User: Which surface of the target does this 65-residue minibinder cover? The target is an endonuclease/exonuclease/phosphatase domain-containing protein from Araneus ventricosus.

Target sequence: MKYIILREHRISCFVLASSYTFLMGSFLSWNCRGIRSKLQELKGLINYFHPVCVGLQETFLSSNIALKLRGYTSVRKDAATGSNHSGGVCILTSNLYPSTPLTLHTSLQAVAVQVHVRALFTVCCVYLPPHDVISEQDLDTLVDQLPAPFLLLGDFNGHSTLWGSDVTNSRGRQIERLISNNCLCPLNNDEKTYFHEPTRTFHSLDLAICSPTLLTFLHFTVGSYLCNSDHFPIIVSYADSNSEIQYPPRYLYQRADWGNFMQLANITESMVCTADITEAVKMS

Starting binder: MTEEELKEKKEELIEEYLSGVEDEEVKEAKIEIIEQIYIYFTKRRSGGITYVNLKNVLKYLVKQL

The two are predicted to dock like this:
Amino acid sequence: MKYIILREHRISCFVLASSYTFLMGSFLSWNCRGIRSKLQELKGLINYFHPVCVGLQETFLSSNIALKLRGYTSVRKDAATGSNHSGGVCILTSNLYPSTPLTLHTSLQAVAVQVHVRALFTVCCVYLPPHDVISEQDLDTLVDQLPAPFLLLGDFNGHSTLWGSDVTNSRGRQIERLISNNCLCPLNNDEKTYFHEPTRTFHSLDLAICSPTLLTFLHFTVGSYLCNSDHFPIIVSYADSNSEIQYPPRYLYQRADWGNFMQLANITESMVCTADITEAVKMS
Amino acid sequence: MTEEELKEKKEELIEEYLSGVEDEEVKEAKIEIIEQIYIYFTKRRSGGITYVNLKNVLKYLVKQL
């Protein structure tokens, strides 16, 4: 009886087992604290993860400086000339994936692309400076421009007990309301993303937040190294929701090639499952 | 929160958001989606994150009418 209902809604109960990995791609976000001095570290991250997208914050780029990386196309928004707040954001998208940049109408430091991995979805990279006054409306207006489903990545500089802070501050409450008002799903685990050297404390400032329909396909981890920054890279893996696989970061890069082959053959039913979830909601 | 508290909150969310769904097959399918998320995430994320995700998936499932 229960099994028949799941089959009718195209919700796959297949245990995508066991000895196979179904990694479809990785998405990185990293506050690099100046990308020009970190190009070697960026290349290392790319060679290790082979990401679909890398979202960068605090790029510190000006309009006369090109960021070129073989096999990747950049979409960027530099900090305003004469701003007292240094910043800049960029998305690097692998040329292996069809993608289109989005035009955003926002005062926020944000860029977005649509990308096709198994389906079309939006990736948005954001930098919220810690001392900027940002309204709930600014965040809601940004998210309203993103075609669903989407993945929102970046350095939000907000504290909340929800993602592992000791306290929830004003920025943290604004982000929590963004999440609640827009039915969004934070992906963060209990790992810290930022090291504050003067006090030698760790904090969670870098967030990954997705549309509900992506929740079961996306897996969050934090990189093991600061990569000569004060932020760790965060990694979002796009994989099958039934994977019990436990991917150590080092193991993932060694297995990605054959996993992608298996995913193309086996994931078709998981993509149908995602569509059935959307259809079931519409029918209710 | 404890695993027991999270389970109670999950049941409260299901009642709050799905009690009004009249088609029993649709209601059971939505409950099954929530149970799969609960089972998978309760050991892999904090109780707070899991609760938020259960709630917002439920809000999405109801809102897409």

Expert: It covers a patch of loops and helices around the target's P186 and L215, mainly with its second and third helices and the loop between them. All structures and binding effects here, however plausible, are computed rather than measured.

User: How would binding shift if the binder took on K63R?

Expert: It would probably not shift. Lysine and arginine, both long and positive, only graze the target's C183 from helix 3. The starting design remains the current lead.

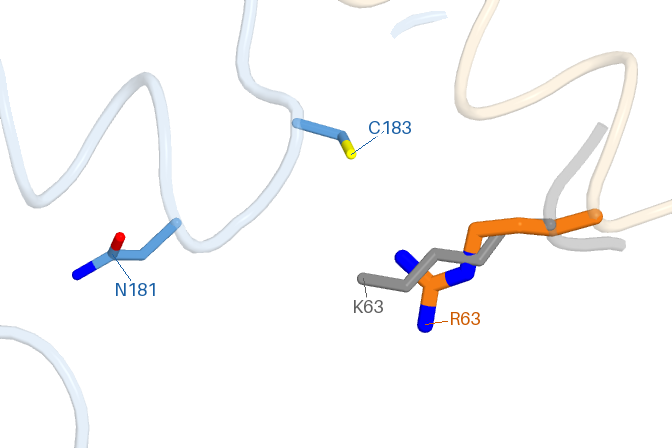
K63R near the target's N181 and C183, with the old side chain gray, the new one orange and target residues blue. Each close-up shows one of several predicted models, with close polar atoms joined by dashes; only those that persist from model to model count as bonds in the text.

User: True or false: R45Q would cost the binder some binding.

Expert: False; it is predicted to gain. In the binder's loop, R45 hydrogen-bonds to the backbone of the target's L187 and rests against N189. Q45 bonds to the backbone of P186, L187 and N188. An amide both donates and accepts hydrogen bonds, which probably suits this exposed backbone. This variant becomes the current lead.

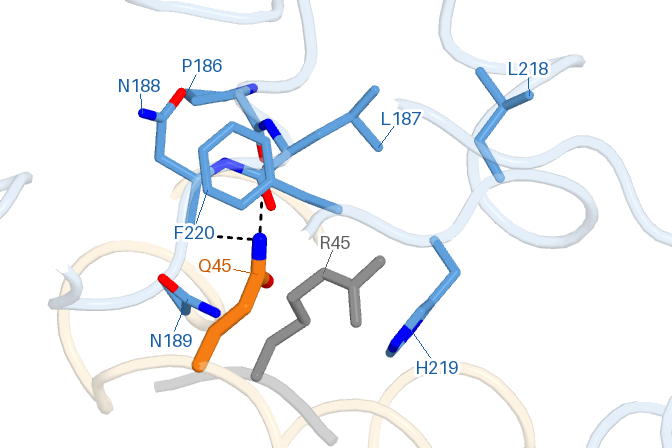
R45Q beside the target's P186, L187, N188 and N189.

User: Would Y60I be a gain or a loss?

Expert: A predicted loss. Y60, on helix 3, lies against the target's P212 and T213, while isoleucine reaches only P212. The binder shifts, making contacts elsewhere but losing the hydrogen bonds from its N56 to I179 and its K59 to S180. The broad ring may help seat this helix, and it stays.

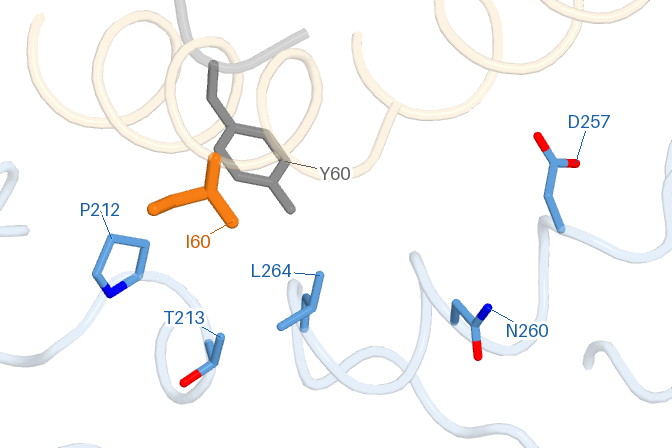
Y60I with the target's P212 and T213.

User: What's the binding verdict on E25F/I33K?

Expert: Indifferent: no real change is predicted. Neither helix 2 position holds a steady target contact before or after. The binder's Y40 gains a hydrogen bond to the target's H219 without evident benefit, and neither substitution is kept.

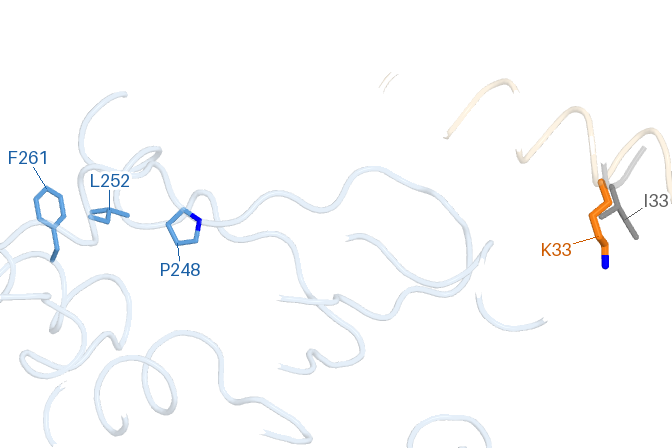
I33K with the target's P248, L252 and F261.

User: How would binding respond to V26I?

Expert: It would probably stay much the same. Neither side chain settles against the target from this spot on helix 2, so the extra carbon seems to have nothing to engage. V26 stays.

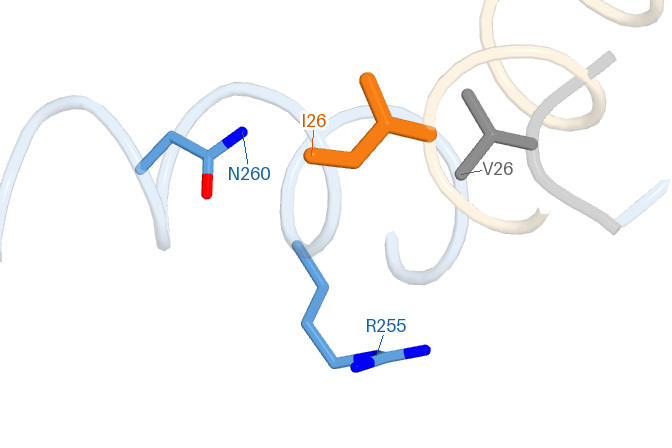
V26I with the target's R255 and N260.

User: True or false: I37L would weaken binding.

Expert: True, and the predicted loss is large. I37, on helix 2, packs against the target's L215, whereas leucine only brushes T216. The binder moves toward the target's F261, and its Q45 loses the bond to N188. Since these side chains are isomers, the branching pattern probably matters. I37 stays.

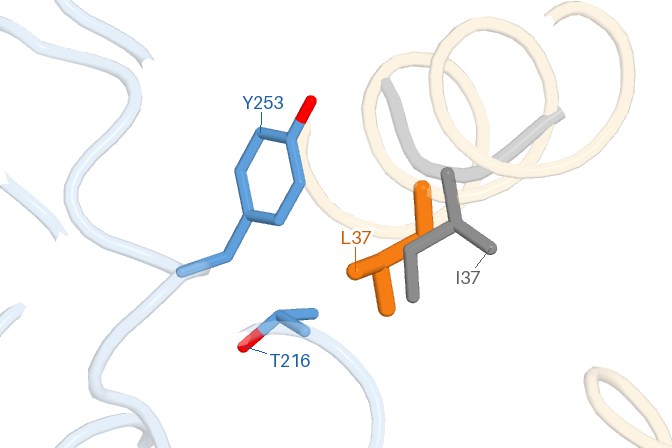
I37L with the target's T216 and Y253, the old binder laid onto the new pose.

User: Is R44E a gain or a loss?

Expert: Neither, by prediction. R44, on helix 2, hardly reaches the target's N189. Glutamate lands near the like-charged E244, while the binder's Y40 gains a hydrogen bond to H219. These effects may cancel, or both may be minor. R44 stays.

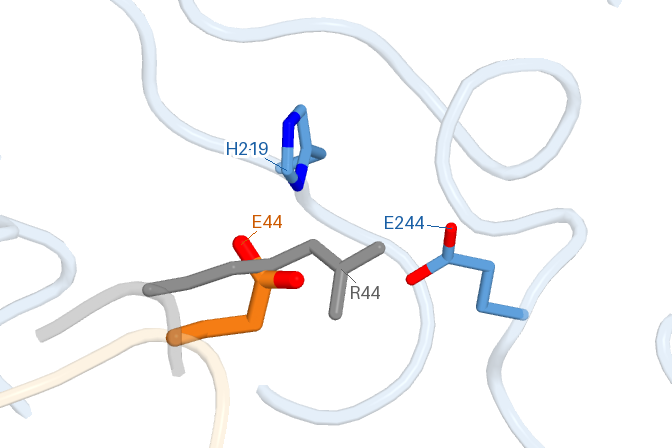
R44E near the target's H219 and E244.

User: What's the verdict on Y40F?

Expert: No real change in predicted binding. In the current lead, Y40 on helix 2 only skims the target's H219, and phenylalanine has no steady partner. The hydroxyl appears to add little, and the substitution is not kept.

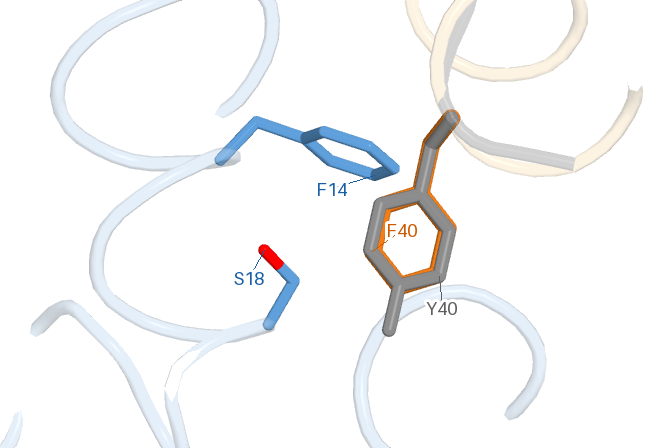
Y40F with the target's F14 and S18, the old binder laid onto the new pose.

User: How would binding shift with Y40Q?

Expert: It would probably strengthen. Glutamine trades a faint contact with the target's H219 for one with T216, but its neighbors on the binder do more: F41 now packs against T216, and R44 against H219. Removing the ring, which phenylalanine retains, may let helix 2 settle better. The current lead now carries Y40Q/R45Q.

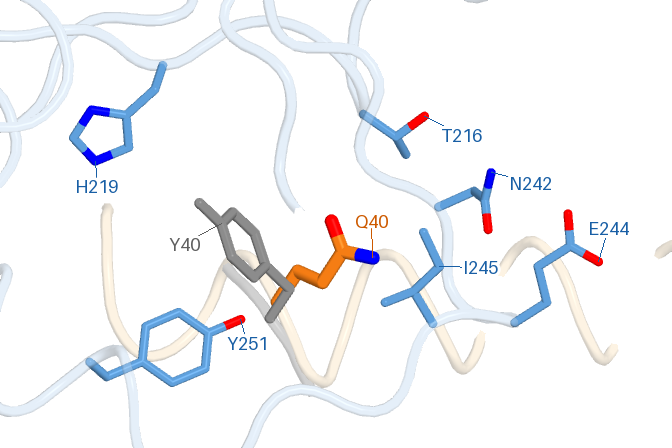
Y40Q with the target's T216, H219 and N242.

User: True or false: Q45T/I49L would cost the binder some binding.

Expert: True; a great deal is predicted to be lost. T45 leans on the target's L187 without glutamine's backbone hydrogen bonds. On helix 3, L49 keeps isoleucine's contacts with L162, P186 and N188 but misses W163. The binder's I37, F41 and R44 also lose their hold on L215, T216 and H219, respectively. Either substitution could be responsible, and both are dropped.

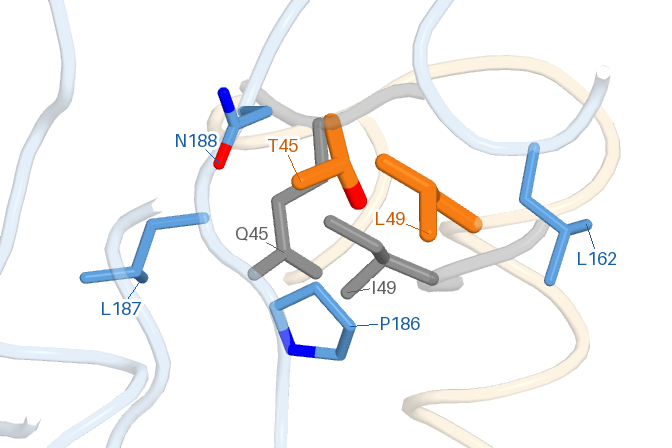
Q45T/I49L with the target's L162, P186, L187 and N188, the old binder laid onto the new pose.

User: Would N56V be a gain or a loss?

Expert: An expected loss. N56, on helix 3, hydrogen-bonds to the backbone of the target's I179 and L184 and touches C183. Valine packs against C183, L184, C185 and P212, but cannot make those bonds, and the binder's K59 lets go of S180. Greasy contact seems a poor exchange here, so N56 stays.

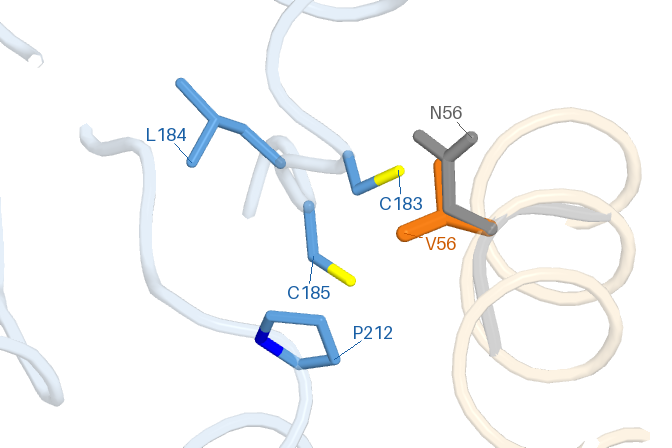
N56V with the target's C183, L184, C185 and P212, the old binder laid onto the new pose.

User: What's the binding verdict on N56D?

Expert: Unfavorable: much weaker predicted binding. The variant cannot be placed reliably on the target, so its contacts offer no explanation. Aspartate lacks asparagine's donor group and might hold its charge awkwardly close to the target's backbone, but that is conjecture. The current lead stands.

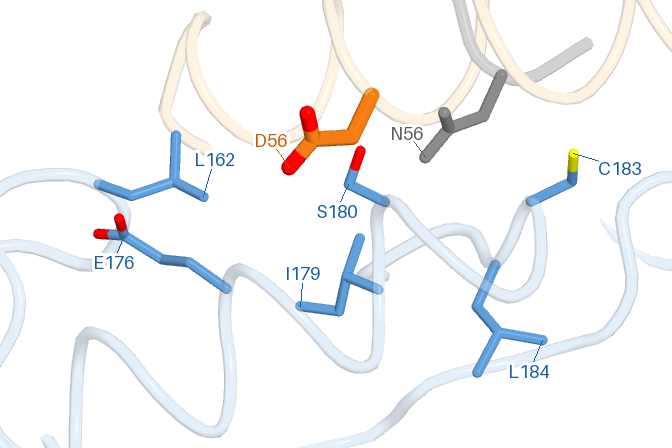
N56D with the target's I179, S180, C183 and L184, the variant laid onto the earlier design's pose.

User: How would R44F affect binding?

Expert: It would likely weaken sharply. R44 now lies against the target's H219, while phenylalanine finds no steady partner and the binder adopts a different pose. Glutamate is tolerated in the earlier design, so this position may prefer a flexible polar side chain, or may matter more alongside Q40. R44 stays.

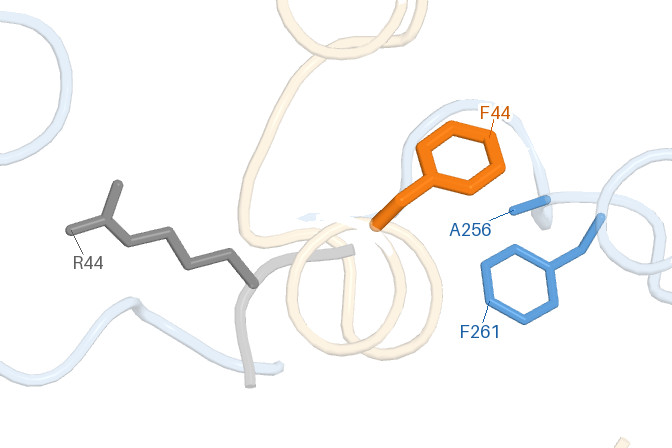
R44F with the target's A256 and F261, the old binder laid onto the new pose.

User: True or false: N56L would give up some binding.

Expert: True, with a large predicted loss. Leucine exchanges asparagine's contacts with the target's I179, C183 and L184 for P212 alone. The binder's F41 also leaves T216, V52 leaves P186, and K59 loses its bond to S180. As with valine, a purely hydrophobic side chain seems to unseat the binder, and it is not kept.

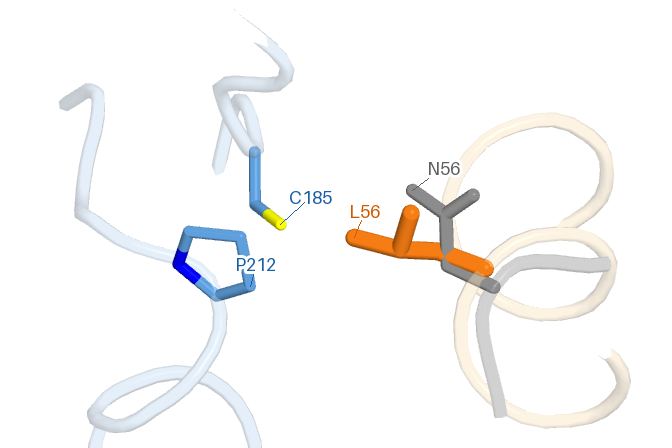
N56L with the target's C185 and P212, the old binder laid onto the new pose.

User: Would K30F/N56E be a gain or a loss?

Expert: A predicted gain. K30, on helix 2, has no steady contact, whereas F30 packs against the target's hydrophobic L6 and I11. The binder's I33 also meets F14, and its Q64 meets I11. E56 lies against I179, C183 and L184 without asparagine's hydrogen bonds, and its length may place the charge better than aspartate does. The new hydrophobic contacts are a plausible source of the gain, but neither substitution is tested alone. Both enter the current lead.

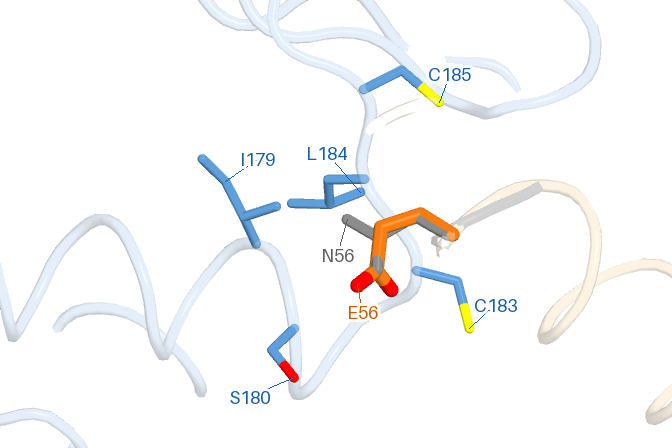
N56E with the target's I179, S180, C183, L184 and C185, the old binder laid onto the new pose.

User: Which design comes out best, and what does this target want?

Expert: The best carries K30F/Y40Q/R45Q/N56E. It is predicted to bind far better than the start, with a confidently modelled interface.

Final binder: MTEEELKEKKEELIEEYLSGVEDEEVKEAFIEIIEQIYIQFTKRQSGGITYVNLKEVLKYLVKQL

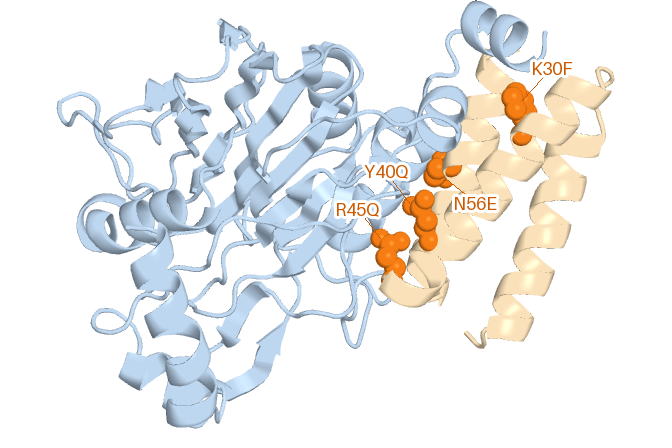
The whole final complex, with the target pale blue, the binder pale orange and side chains that differ from the start as orange spheres.

The predictions favor hydrophobic side chains on the target's nonpolar patches: the binder's I37 and F41 against L215, I49 and V52 against L162 and P186, and Y60's ring over P212 and T213. F30 and I33 extend this packing to L6, I11 and F14.

Along the target's exposed backbone, they favor hydrogen-bonding side chains: Q45 at P186 through N188, N53 at P186 and K59 at S180. The binder's E32 adds a salt bridge to K2. Position 40 does better with glutamine than with a ring, alongside R44 resting on H219. Position 56 suits asparagine, or glutamate in company with F30.

They disfavor valine, leucine or aspartate at binder position 56, leucine at 37, phenylalanine at 44, isoleucine at 60 and the Q45T/I49L pair. Even a conservative substitution can be costly where the modelled fit is close.